Biochemist: The target is ATP synthase subunit delta from Bacillota: MAKLVSKTYSEALFEVALEENKIDLFLEELKFIVDTFKMYPEFYSLFKSPLLKVDEKKKVVSEVFGDKLSQEMNNFLKIILDKKRAYYIEQIKNEYEKMVNEYKGIIKAVAVTAIPLTEEEKNNLEEKLSELTGKSIKLTNEIDKNVIGGVLVKLGDKVIDGTIKGRLEELKENLAQIVV

The starting minibinder is: MSKEKEKLKEEALKEFKKFLNKQLKAALQAYIFINGGDEKEVERFRKILKEIFKRYFDRFEEILDEALDQ

Predicted structure:
């Protein structure tokens, strides 16, 4: 029950973070909130209190955290208070952090070539794929002597057939058309 | 109200006030840590906290009066 609730709020927050490109910011803010509550446990007790009206809790929390939090995180805390989920704040941070780590993990791409790519060629392709996808790419090189005069890139379930130098430019253009 | 009931009320109010003061102090300390200790702003926030907690103290006293009249 507690893990399911925490995952639900963390997923909702992570979706907003993706849309707003604030994944790292929200993680930093959640850590800051949790650390503040650990440093001042009677303040966390106030945040959790069933005795105080929600509007009063929101006012106190808004004064304490103020402009140190993004608008989205301030709104998220208010939702947490509205839904009486204050007890889950650290679990929500932990689940969100897991999602960040998984998202930033690896999108694995495979470059299939007749001869090994040089380290420079691998790094350049990896960087370009990262630019085009907006994600961290872990590129591996596989050798297939049947691949003549080109580079075959496997990115998830997509396959792009290109040639080495001149067709890296075409690969770049074709990759821009792939929706991730 | 009997003298025994007045003593019980005073003891309960004292403990509740102690509880509220701990929360007020912690919220104020968190505020200062995060926002700095500008005297004017700290006093403004202290007033907000005192007003909130006064309402809870007064409501708690009302509840005690009702319970002790039973």

Structural biologist: All structures and binding effects here are computed rather than measured, and may be mistaken.

Biochemist: Evaluate Q23M/Y31E/F53K against the start. Binder Q23 hydrogen-bonds to target S45 and touches L46, Y31 lies against target E63 and V64, and F53 against target L46 and L52.

Structural biologist: It probably underperforms by far. M23 stays in place without the hydrogen bond, E31 keeps only V64, and K53 loses steady contact. Putting charges where rings covered hydrophobic surface may explain it.

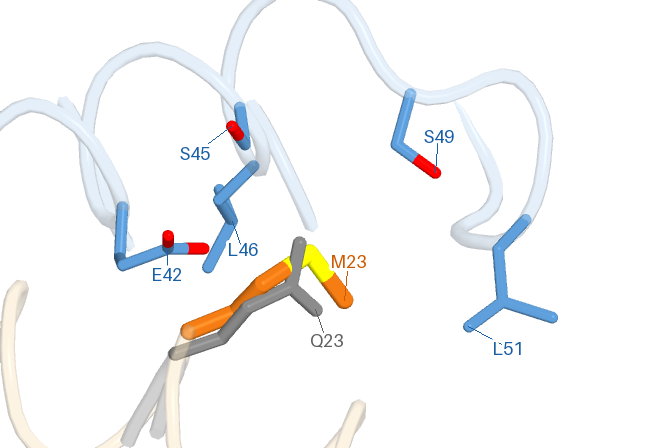
Q23M near target S45 and L46, with the old side chain gray, the new one orange and target residues blue. Here and below, any dashes link polar atoms that lie close in one sampled model; some don't hold up in repeat predictions, and the text doesn't count them.

Biochemist: Report the expected outcome of R44W/F45Q/I52Q. On the binder's second helix, R44 forms a salt bridge with target E63, F45 covers target V60, E63 and V64, and I52 meets target E56.

Structural biologist: Likely severely impaired, with no reliable pose. Losing a charge pair and hydrophobic cover together could be responsible.

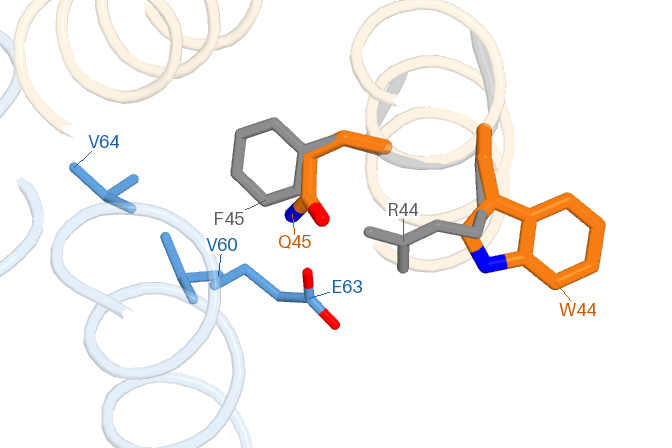
F45Q and R44W, laid onto the earlier design's pose, beside target V60, E63 and V64.

Biochemist: Does Q29R/F45L/I52K do anything to binding? Binder Q29 rests on target Y40, while F45 and I52 again face the target's E56 to V64 stretch.

Structural biologist: Yes, it is predicted to weaken it greatly, and its placement is uncertain. This mutant also replaces F45 and I52, suggesting that at least one matters.

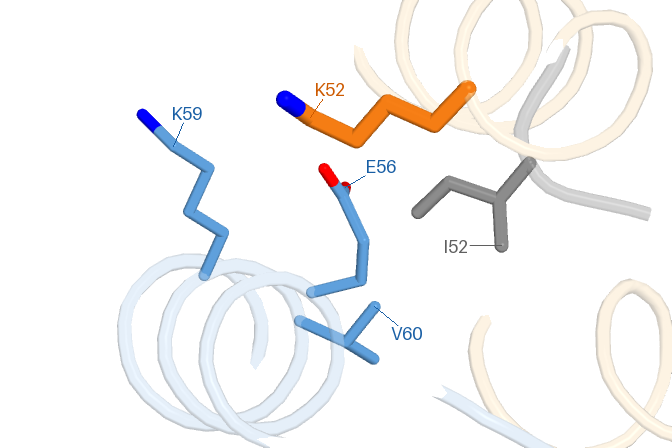
I52K beside target E56, K59 and V60.

Biochemist: How does I34V/Y56E compare? Binder I34 sits among target F32, V64, F65 and K68. Binder Y56 touches target L51, L52 and E56, hydrogen-bonding to that glutamate and the K53 backbone.

Structural biologist: It probably outperforms the start, and becomes the running best. V34 keeps the same neighbors, and binder F33 gains target F32 and T36, perhaps because valine leaves more room. Binder E56 retains the backbone bond but sits near the like-charged target E56. Neither substitution can be credited alone.

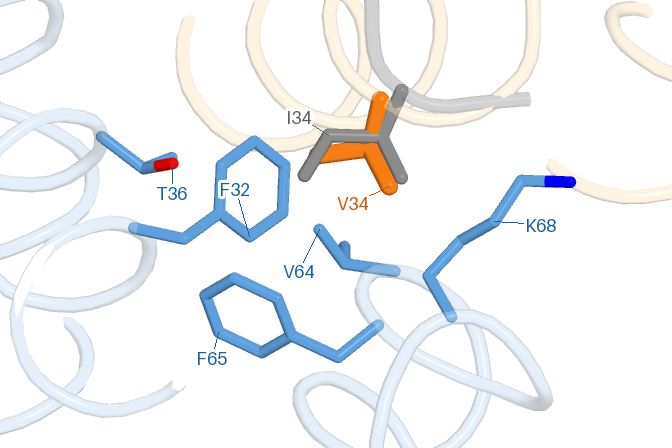
I34V among target F32, T36, V64, F65 and K68.

Biochemist: What is expected of Q29N/I32T/K47N? Binder Q29 touches target Y40, while I32 and K47 have no steady partners.

Structural biologist: Likely impaired relative to the running best. N29 still reaches Y40 and the others stay uninvolved, so contacts don't explain it. Threonine and asparagine generally suit helices less well, which might contribute.

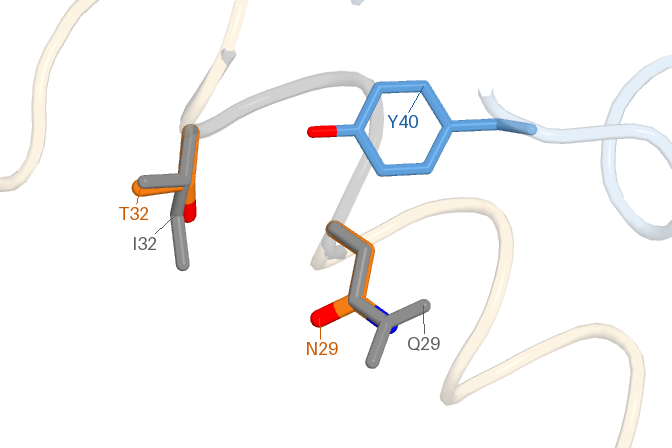
Q29N and I32T, with target Y40.

Biochemist: Does F19L/A26Q/F33Q change binding? Along the binder's first helix, F19 touches target L51 and L52, A26 target E42 and F43, and F33 target F32, T36, M39 and Y40.

Structural biologist: Yes, the prediction is weaker binding. Q26 hydrogen-bonds to the E42 and F43 backbone, and Q33 to Y40, but L19 leaves the leucines and Q33 loses F32 and T36. The new polar bonds apparently don't repay the lost aromatic packing.

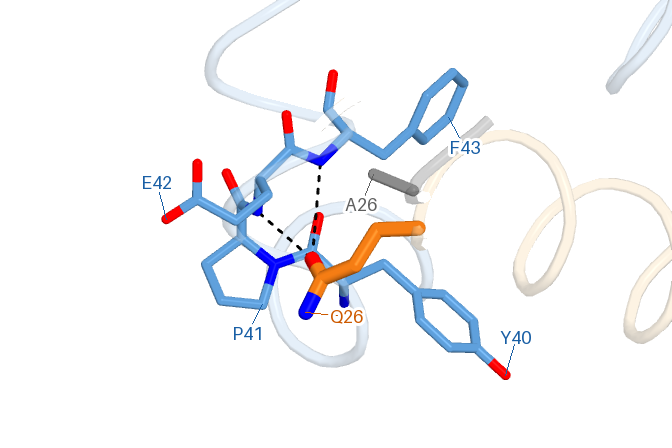
A26Q beside target Y40, P41, E42 and F43.

Biochemist: Evaluate F19Y/E43Q/D58K. Binder F19 lies against target L51 and L52, and neither E43 nor D58 holds a steady contact.

Structural biologist: It probably outperforms the running best, and takes its place. Y19 keeps L51 and hydrogen-bonds to target S49, while binder F16 and L20 gain L52. Better coverage of that loop may help. Q43 and K58 remain off the interface, but make the binder less negative, which could suit this acidic site.

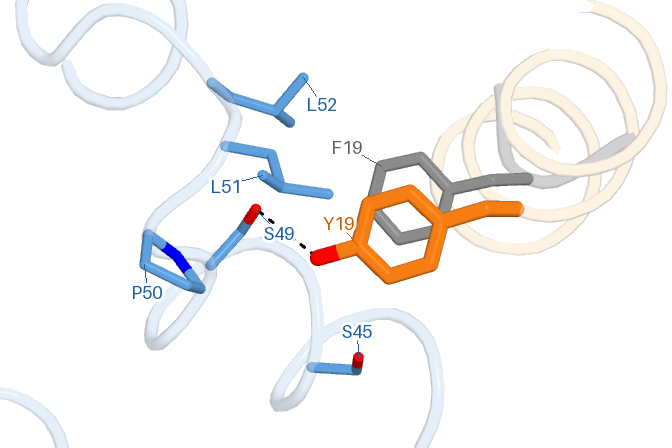
F19Y beside target S45, S49, P50, L51 and L52.

Biochemist: Report the expected outcome of F16M/Y31F/E56Q. Binder F16 touches target L51 and L52, and Y31 target E63 and V64. Binder E56 meets target L52 and E56 and bonds to the K53 backbone.

Structural biologist: Likely impaired. F31 keeps its partners, but M16 holds only L51, and Q56 touches both leucines without the backbone bond. Binder Y19 and L20 also lose their loop contacts, so a looser grip there may outweigh removing the like charge.

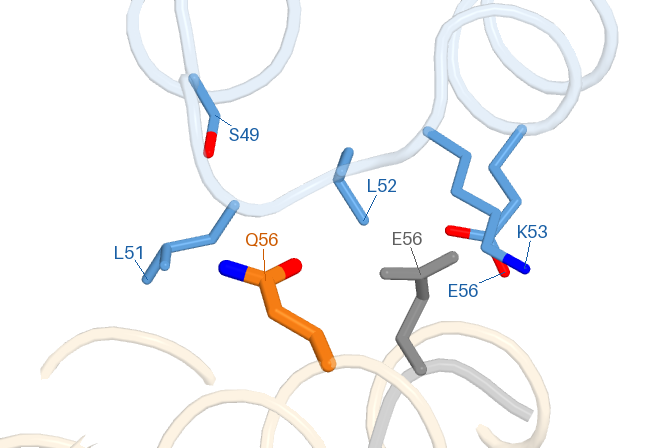
E56Q beside target S49, L51, L52, K53 and E56.

Biochemist: Does R44Q/R55N/E56P do anything? Binder R44 and R55 form salt bridges with target E63 and E56 respectively, and binder E56 bonds to the target's K53 backbone.

Structural biologist: Yes, it is expected to weaken binding. Q44 loses steady contact, N55 only grazes target E56, and P56 keeps just L52. The lost salt bridges may cost something, and proline may distort the helix.

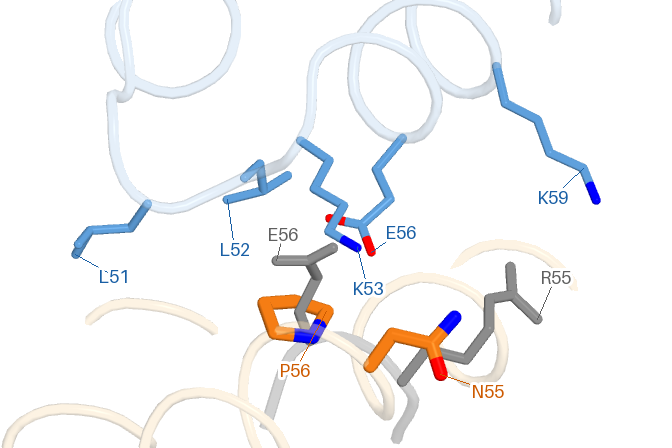
E56P and R55N near target L51, L52, K53, E56 and K59.

Biochemist: How does L13M/A26S/R55G compare? Binder L13 has no steady partner, A26 touches target E42 and F43, and R55 pairs with target E56 while lying near the like-charged K59.

Structural biologist: It probably matches the running best, which stays. M13 remains uninvolved, S26 adds a hydrogen bond to the F43 backbone, and G55 gives up the salt bridge. That bridge seems dispensable, unless the other substitutions compensate.

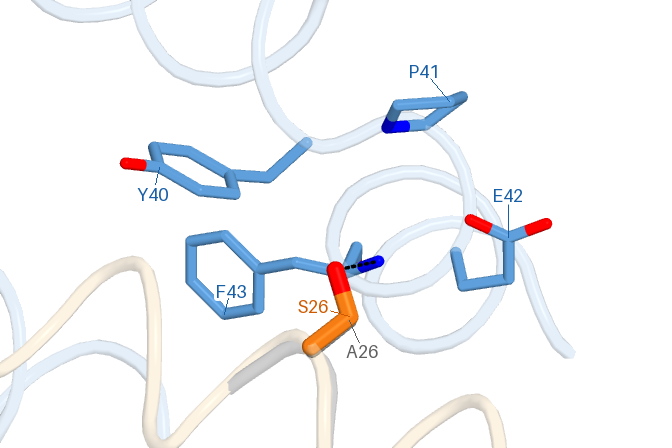
A26S beside target Y40, P41, E42 and F43.

Biochemist: What is expected of Q23A/F33L/E56T? Binder Q23 bonds to target S45 and touches L46, F33 covers target F32, M39 and Y40, and binder E56 bonds to the target's K53 backbone.

Structural biologist: Likely comparable, so it isn't carried forward. A23 keeps L46, L33 keeps Y40, and T56 touches L51 and L52. Binder Y19 shifts to bond with S45, perhaps standing in for Q23. The K53 backbone bond doesn't appear essential.

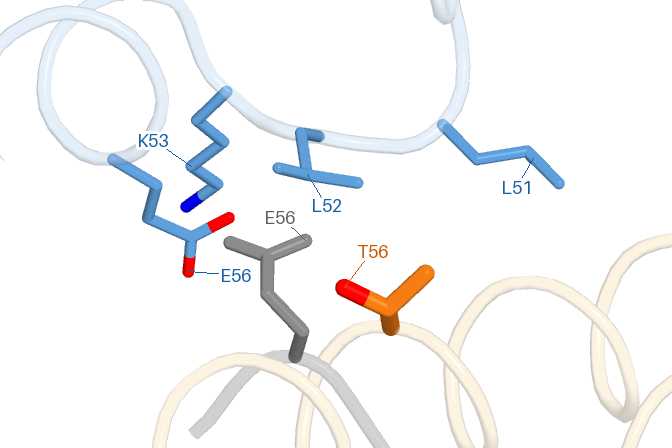
E56T beside target L51, L52, K53 and E56.

Biochemist: Does A27M/Q29L/L49F affect binding? Binder A27 sits against target F43, Q29 against target Y40, and L49 just brushes target V60.

Structural biologist: Yes, it is predicted to weaken it sharply, leaving no trustworthy pose. Larger side chains at 27 and 49 might crowd the interface, though that is only an inference.

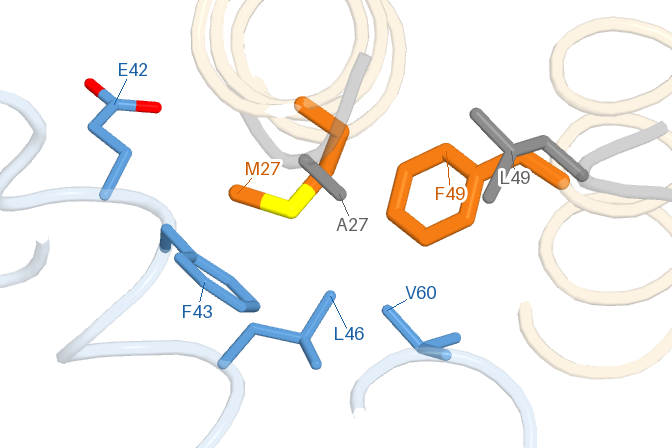
A27M and L49F near target E42, F43, L46 and V60.

Biochemist: Evaluate Q23E/Y31I/N35L. Binder Q23 bonds to target S45, Y31 lies on target E63 and V64, and N35 bonds to the V64 backbone.

Structural biologist: It probably underperforms by a wide margin, and the model can't settle on a placement. Leucine's side chain cannot form the backbone bond, isoleucine lacks the ring, and glutamate brings charge near target L46. Any could contribute.

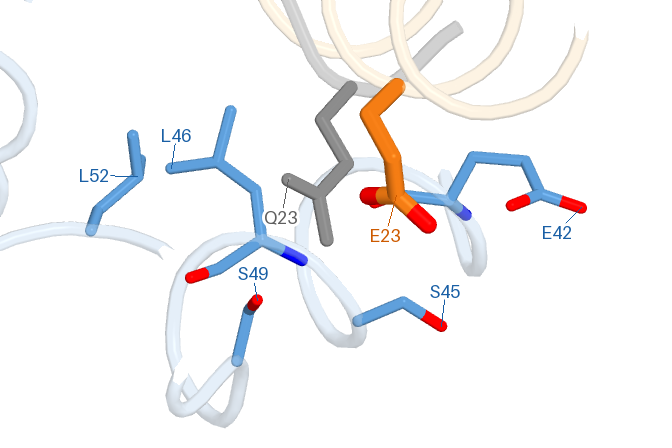
Q23E beside target E42, S45, L46, S49 and L52.

Biochemist: Report the expected outcome of N21E/Q29N/F57M. Binder Q29 touches target Y40, while N21 and F57 have no steady partners.

Structural biologist: Likely improved, and it becomes the running best. N29 keeps Y40, E21 and M57 stay off the target, and binder Y19 loses target S49 and L51, so contacts don't explain the gain. Q29N also appeared in a mutant predicted to be worse, so effects of E21 or M57 on the binder's own fold are plausible.

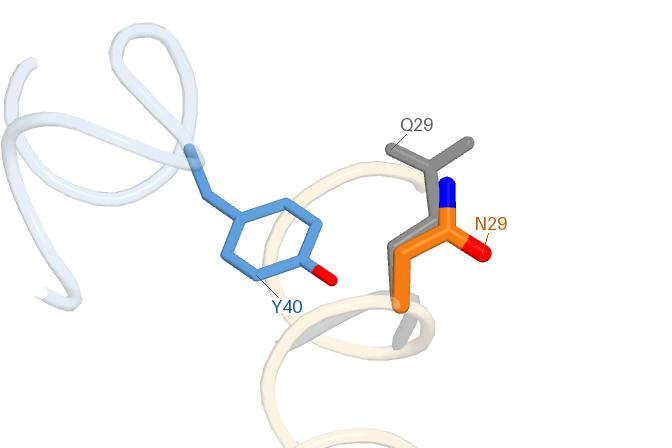
Q29N beside target Y40.

Biochemist: Does Q23I/N35L/R55Y do anything? Binder Q23 bonds to target S45, N35 to the target's V64 backbone, and R55 pairs with target E56.

Structural biologist: Yes, predicted binding is far weaker. I23 touches target L46 and L52, Y55 lies against target K53 and E56, and L35 loses steady contact. Mutants containing Q23A or R55G held level, while both containing N35L fell sharply. That points toward N35, though branching at 23 or bulk at 55 could also hurt.

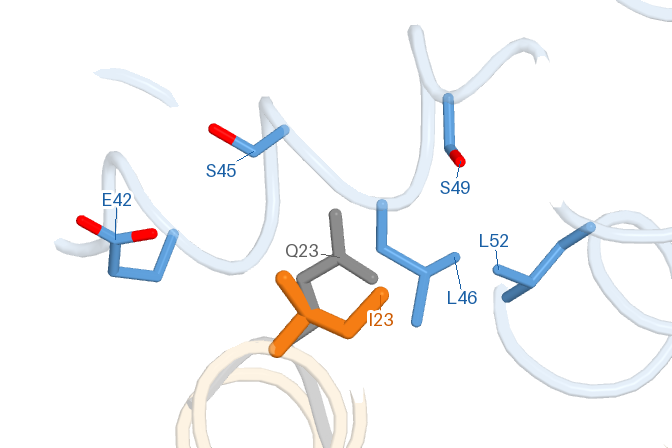
Q23I beside target E42, S45, L46, S49 and L52.

Biochemist: Which design is best overall?

Structural biologist: The one carrying F19Y/N21E/Q29N/I34V/E43Q/Y56E/F57M/D58K, predicted to bind far better than the start, with a confidently modelled interface: MSKEKEKLKEEALKEFKKYLEKQLKAALNAYIFVNGGDEKEVQRFRKILKEIFKREMKRFEEILDEALDQ

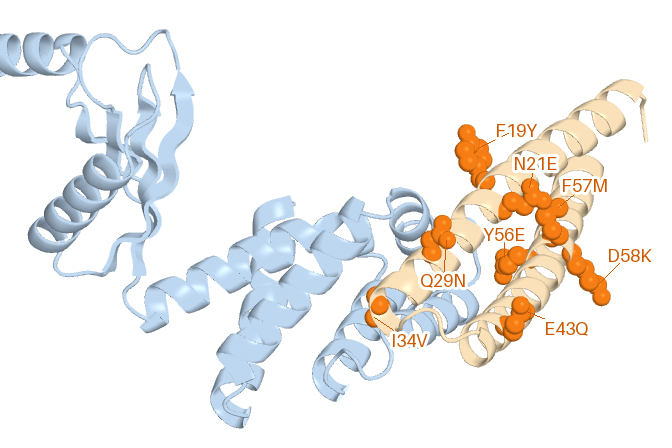
The whole final complex, with the target pale blue, the binder pale orange and side chains that differ from the start as orange spheres.

Biochemist: What does this target want from a binder?

Structural biologist: The predictions favor hydrophobic cover with polar anchors at the edges. On the binder's first helix, F16 and L20 cover the target's L51 and L52 loop, and small residues at 26, 27 and 30 fit against target F43. A ring at 31 lies on target V64, while hydrophobic residues at 33 and 34 occupy the area around target F32 and Y40. N35 supplies the bond to the V64 backbone.

On the second helix, they favor R44 opposite target E63, F45 over target V64, and I52 beside target E56. Binder positions 23, 55 and 56 tolerate some changes but not others.

They disfavor charges replacing the rings at 31 and 53, replacing F45 and I52, added bulk at 27 and 49, leucine at 35 and proline at 56. Every mutant combines substitutions, so each individual preference remains an inference.